The target is small ribosomal subunit protein bS6 from Enterobacterales.

Target sequence: MRHYEIILMIHPDKSEIVSNMIDQYKNVILINNKGIIHRVEDWGRRSLAYPIKKLYKAHYVLLNIEVSCKTIFELESLFKFNDDIIRNMIIRRKKAVTDLSPIMQIKDEPIDIVSDRVNYYNKTKLNI

Starting binder sequence: GRPRELFSEEFYERYADDFWDDPANPPVAEYILRALAEAGGASPADTEEAIRAYKEVAEAFARGDPDAHRKAVEFLKLLSEKGVLSPEDLDVPQ

This is the structural model for those sequences.
Amino acid sequence: MRHYEIILMIHPDKSEIVSNMIDQYKNVILINNKGIIHRVEDWGRRSLAYPIKKLYKAHYVLLNIEVSCKTIFELESLFKFNDDIIRNMIIRRKKAVTDLSPIMQIKDEPIDIVSDRVNYYNKTKLNI
Amino acid sequence: GRPRELFSEEFYERYADDFWDDPANPPVAEYILRALAEAGGASPADTEEAIRAYKEVAEAFARGDPDAHRKAVEFLKLLSEKGVLSPEDLDVPQ
């Protein structure tokens, strides 16, 4: 098991389905592959410096997960086949990252902090 | 390729553009840079220098400097040399 950080750039017109899309990836991680999700953040729609696929904005999502190499290959394939994902970036991390990112601490940005952070990862672990 | 050439020129140019949204989004670009530096095993000192150098390039983008993109590419090549940017820690586009 290795630590990965995933940054997804999602089509800005698909912002309404982002939560559902991410829930499906969480199921792939948690249920199908016995992985662990340490952090999920919805960074919202943000401007792009140049158009990508004729788009001037993208919806950013951050995930920090602990999974096998096999699971990361499966996720990478799922991202590649999802036309709503403009780009993905997968970074290998040395340790679990659980703290709120600096992006979520900036008041001037549209941020959806709480519900996405604890969604499926915390069904069995979080105290409410 | 060359001993220090970890990525293609096209990758550096594309990656620079992804980092350098308008000034209203520098935090996302800075976060990504810091994550890459940590993933690549860059020293804390090299990481902080990278963040400082990023700010100079971000200011060039903010004022519409026609050289901003070229400065960003040169900056990213230096980060690759210092281990802040590493291909094995990225999903490199084909």

Every structure and every effect on binding described here comes from computation, not experiment.

With the starting binder as the template, what does the loop change G41→Q do?

It is predicted to be harmful. The glycine only grazes the target's K94, and the glutamine candidate cannot be placed reliably on the target, so there are no new contacts to compare. The loop may need a backbone shape that glycine adopts more easily than glutamine. The template stays as it is.

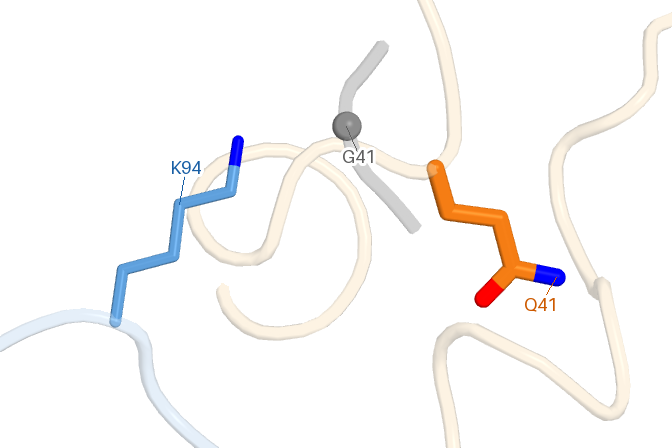
G41→Q is shown near the target's K94, with the old residue in gray, the new one in orange and the target's in blue. Each close-up shows one of several predicted models, with close polar atoms joined by dashes; the text counts only contacts that most of the models share.

How does Y31→V, in the binder's second helix, compare with the template?

This candidate underperforms in silico and is set aside. The tyrosine hydrogen-bonds to the target's E5, R39 and R93 and rests against its E5, I7, W43, P102 and I103. With valine, no trustworthy model of the complex emerges. A short side chain with neither ring nor hydroxyl probably cannot serve this mix of polar and nonpolar partners.

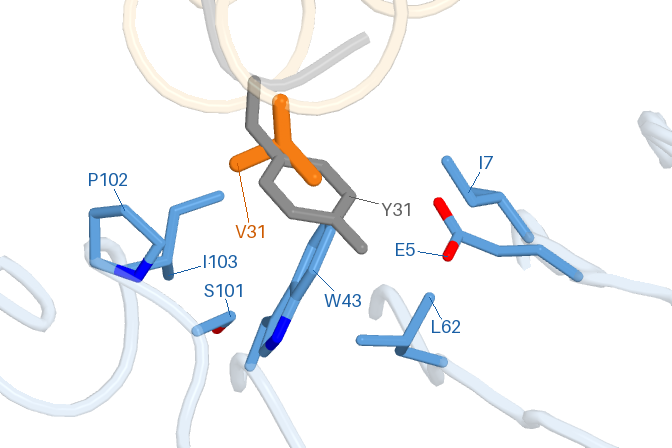
Y31→V is shown with the target's E5, I7, W43, L62, P102 and I103.

What happens when N25→D puts a negative charge in the loop before the second helix?

The change is predicted to be harmless but brings no gain, so it is not kept. Asparagine lies against the target's R46, and aspartate forms a salt bridge with it. The binder also sits differently on the target, which makes the worth of that bridge alone hard to judge.

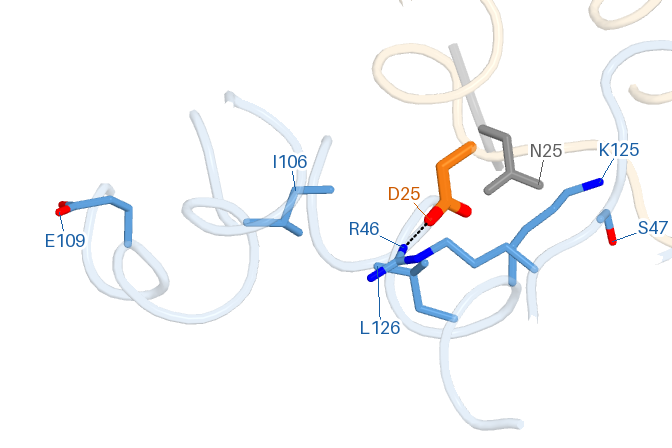
N25→D is shown with target residues including R46, S47 and I106.

What follows from D89→T, in the loop near the binder's C-terminus?

The candidate outperforms the template by a wide margin in silico and replaces it. Aspartate makes only glancing contact with the target's strand residues I90, I91 and R92, whereas threonine forms a backbone-to-backbone hydrogen bond with R92. Its branched side chain favors an extended backbone, which may help the binder's tail line up along the strand. The gain comes even though binder Y31 loses its hydrogen bond to target R93.

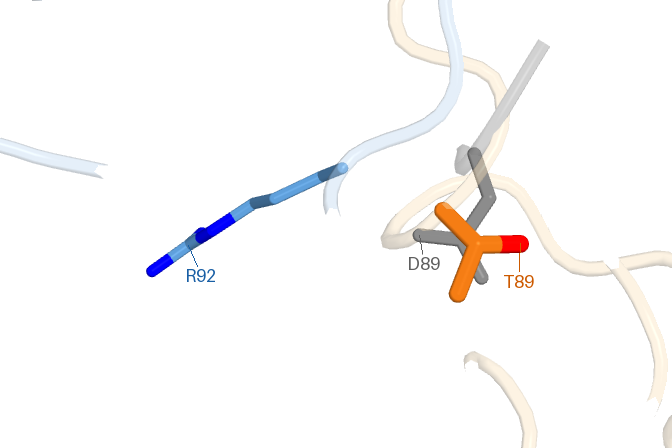
D89→T is shown beside the target's R92.

With T89 in the template, how does D91→V fare further along the same tail?

It is predicted to be helpful and is carried forward. Aspartate hardly reaches the target's Y4. Valine nestles against both Y4 and I90 of the target, and its backbone hydrogen-bonds to that of I90. A nonpolar, strand-favoring residue plausibly extends the pairing while covering a hydrophobic patch. Elsewhere, binder D18 gains packing against target R87.

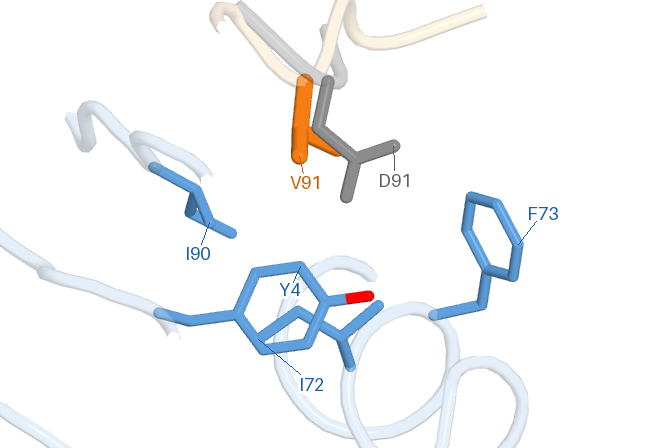
D91→V is shown with the target's Y4, I72, F73 and I90.

What is the effect of A35→N, in the second helix?

In silico, it underperforms, and the template keeps alanine. That small residue sits just within reach of the target's E5, I91 and R93. Asparagine hydrogen-bonds to E5 and leans on R93, and binder N25 gains a backbone hydrogen bond to target Y60. However, binder D18 loses its packing and salt bridge with target R87. The larger side chain may shift the binder, and asparagine is also a poorer helix former than alanine.

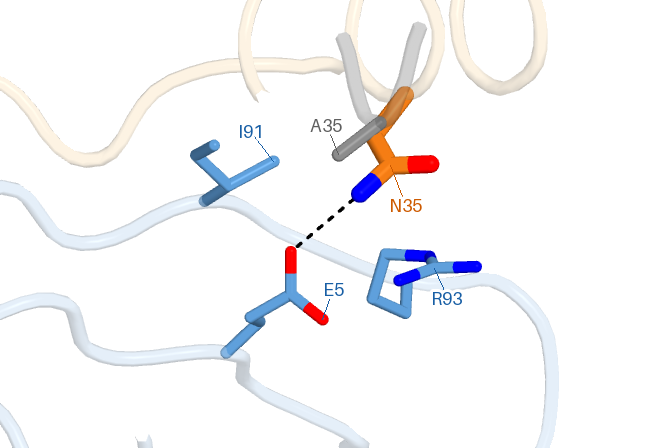
A35→N is shown among the target's E5, I91 and R93.

Does lengthening an acidic side chain in the first helix, through D18→E, make a difference?

The candidate is about level with the template in silico and is not adopted. Aspartate packs against the target's R87 and forms a salt bridge with it, while glutamate only brushes it. Binder D22 picks up a bridge to that arginine, and the backbone of binder Q94 hydrogen-bonds to target K80, which may offset the loss.

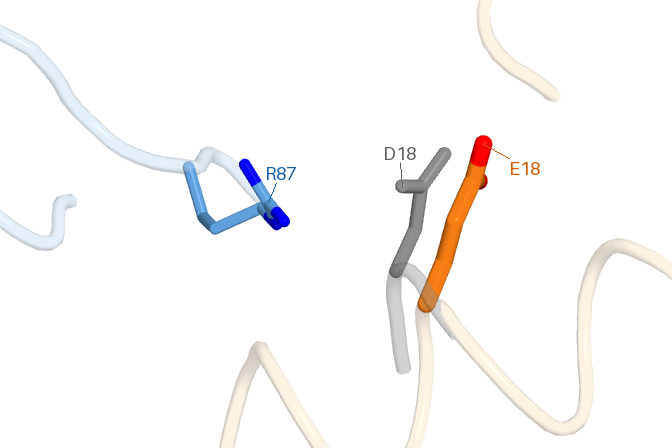
D18→E is shown next to the target's R87.

How does the second helix respond to Y31→R?

The change is predicted to be very harmful, so tyrosine stays. Arginine forms a salt bridge with the target's E5 and still touches W43, but gives up the tyrosine's packing against I7, L62, P102 and I103. It also brings positive charge close to the target's R39 and R93. Repulsion and lost nonpolar contact probably outweigh the new bridge. Farther away, binder D18 trades its bridge and packing with target R87 for a backbone hydrogen bond, and binder W20 loses its backbone bond to target Y50.

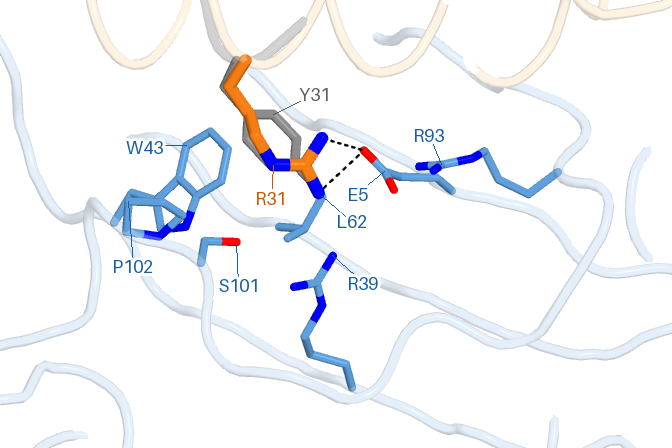
Y31→R is shown with the target's E5, R39, W43, L62, R93 and P102.

What does an aromatic ring do in the loop before that helix, as N25→Y?

Its predicted effect is neutral, and the template is unchanged. Both residues lie against the target's R46 and Y60, but asparagine hydrogen-bonds to the backbone of target S47, and tyrosine to R46. Binder D18 loses its hold on target R87, and binder Y31 its packing with target I103, with no evident net cost.

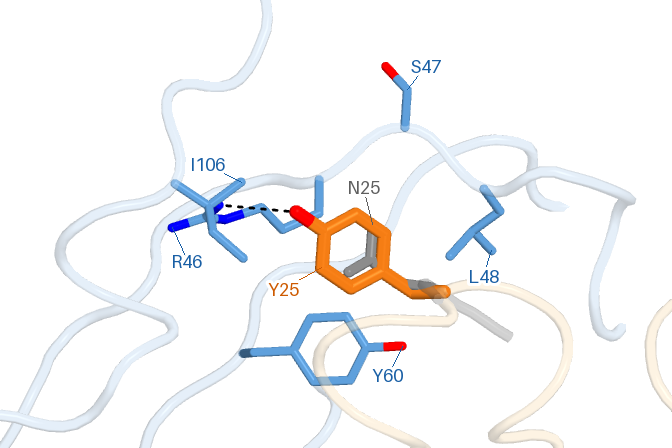
N25→Y is shown with the target's R46, S47, L48, Y60 and I106.

Where does P27→I, early in the second helix, rank against the template?

The two come out about even in silico, so proline remains. Proline scarcely meets the target's I103, whereas isoleucine packs against its I103, I106 and Y121. Binder D22 also gains a salt bridge to target R87. Against this, binder D18 and W20 lose their packing with target R87 and Y50 respectively, so the gains and losses may cancel.

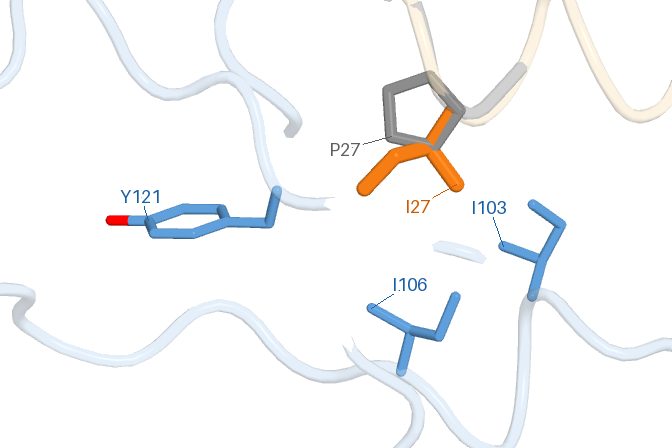
P27→I is shown with the target's I103, I106 and Y121.

Back in the tail, what comes of T89→Q?

This candidate underperforms in silico, and threonine is retained. Both residues make the same backbone hydrogen bond with the target's R92, so the local contacts do not explain the difference, although binder D18 does lose packing against target R87. Threonine's stronger preference for an extended backbone would fit its advantage over both glutamine and aspartate.

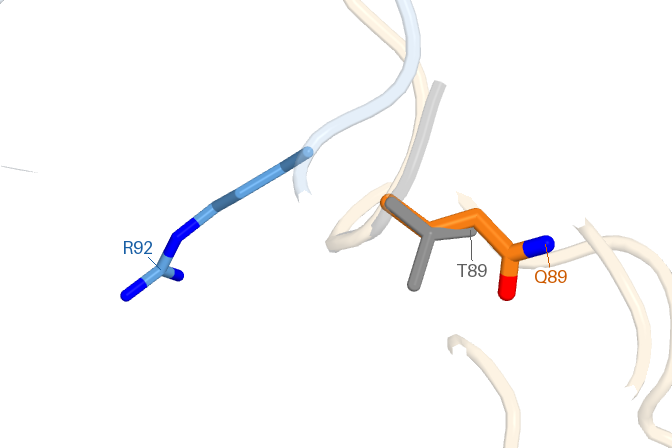
T89→Q is shown beside the target's R92.

What happens when A35→W places a large ring on the second helix?

The prediction is that it is strongly harmful, and it is dropped. Tryptophan presses against the target's I91 and R93, which alanine only skims, and binder A58 gains contact with target Y50. Yet the salt bridges from binder E38 to target R93 and from binder D18 to target R87 disappear. Together with the asparagine result, this suggests that position 35 has little room to spare.

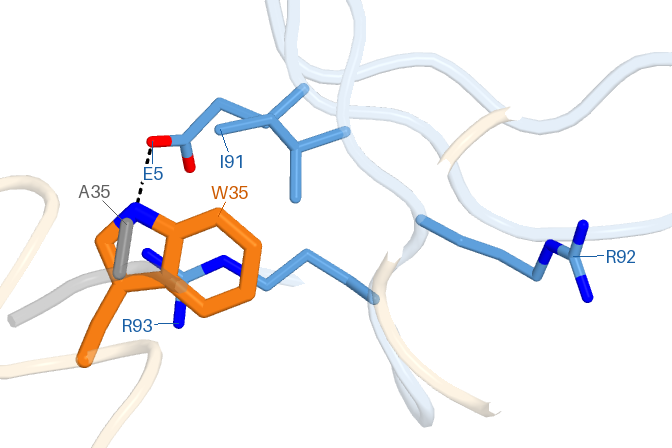
A35→W is shown with the target's E5, I91, R92 and R93.

How does W20→M, in the first helix, turn out?

It outperforms the template in silico and takes its place. Tryptophan packs against the target's Y50 and hydrogen-bonds to it through the backbone. Methionine keeps only the hydrogen bond, while binder D22 gains a salt bridge with target R87. A slimmer, flexible side chain may let the helix settle more comfortably. The bridge alone is a doubtful explanation, since it also appears in candidates with no predicted gain.

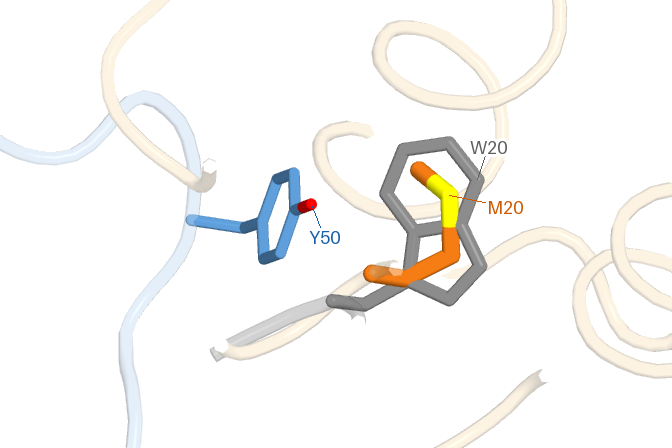
W20→M is shown next to the target's Y50.

With M20 in place, what does P23→F do in the same helix?

The change is predicted to be helpful and joins the template. Proline makes only slight contact with the target's Y50, whereas the backbone of phenylalanine hydrogen-bonds to it. Proline constrains a helix and lacks an amide hydrogen, so its removal may matter more than the added ring. The gain survives binder D22 losing its backbone bond to target Y60 and its packing with R87, and binder Y31 losing contact with target L62.

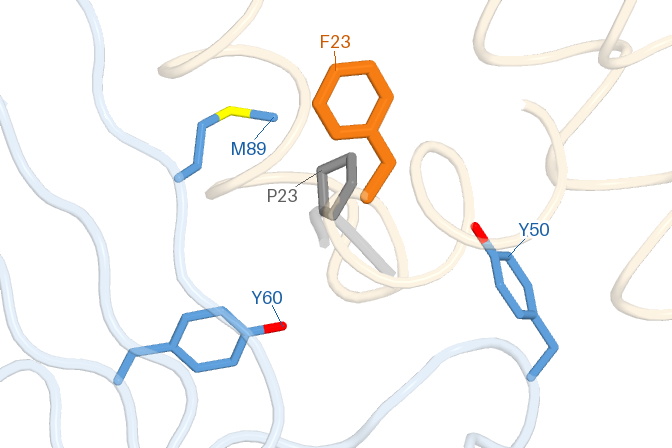
P23→F is shown with the target's Y50, Y60 and M89.

What does D18→E do now that the first helix carries M20 and F23?

Again it is predicted to be harmless without helping, and aspartate stays. Either residue hydrogen-bonds through its backbone to the target's R87, but only aspartate adds a salt bridge. That bridge seems dispensable here, perhaps because binder D22 also pairs with the arginine.

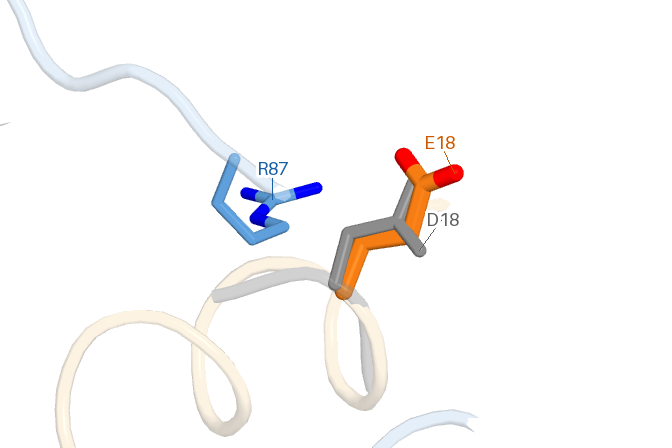
D18→E is shown with the target's R87.

What results from exchanging charge for a nonpolar side chain in the first helix, with D22→L?

In silico, the candidate outperforms the template and succeeds it. Aspartate bridges to the target's R87 and touches its M89. Leucine packs against the target's M9, R87 and M89, and its backbone hydrogen-bonds to target Y60. Meanwhile binder D21 takes up a salt bridge with R87, so the design probably gains nonpolar burial while keeping the arginine paired. Binder D18 and F23 lose their backbone bonds to the target, and binder Y31 exchanges contact with target I7 for L62.

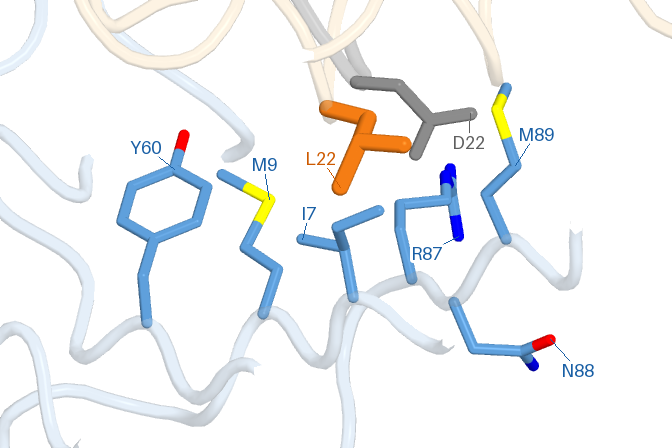
D22→L is shown with the target's I7, M9, Y60, R87, N88 and M89.

The best design overall carries W20→M + D22→L + P23→F + D89→T + D91→V. It far outperforms the starting binder in silico, and its interface is predicted with confidence.

Final binder sequence: GRPRELFSEEFYERYADDFMDLFANPPVAEYILRALAEAGGASPADTEEAIRAYKEVAEAFARGDPDAHRKAVEFLKLLSEKGVLSPETLVVPQ

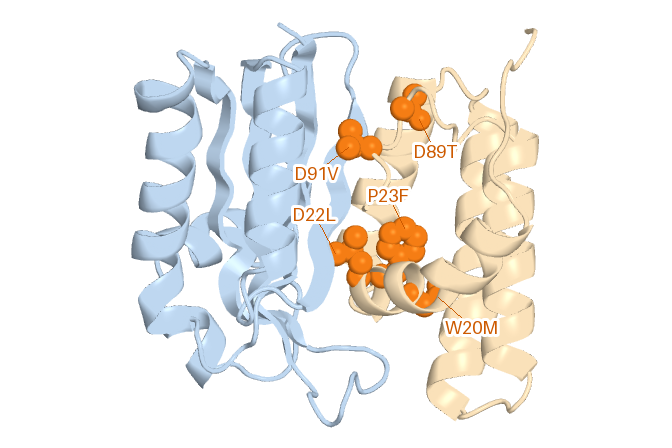
The final complex is shown with the target in pale blue, the binder in pale orange and the side chains that differ from the start as orange spheres.

The predictions favor a binder whose tail pairs, backbone to backbone, with the target's strand at I90 and R92. Branched, strand-favoring residues suit this stretch: threonine at binder position 89, in preference to aspartate or glutamine, and valine at 91, where it also covers the target's Y4.

In the first helix, they favor leucine at 22 against the target's M9 and M89, with acidic neighbors to pair with target R87. Methionine is preferred to tryptophan at 20, and phenylalanine to proline at 23, both near the target's Y50. In the second helix, they favor tyrosine at 31, whose ring meets the target's W43, P102 and I103 while it hydrogen-bonds to E5 and R39.

Binder positions 18, 25 and 27 tolerate the alternatives tried, without predicted gain. The changes to avoid are a short or positively charged residue at 31, a larger replacement for alanine at 35, and glutamine in place of glycine at 41. Extra contacts at one position are not enough for a predicted gain, and need weighing against what the rest of the interface gives up.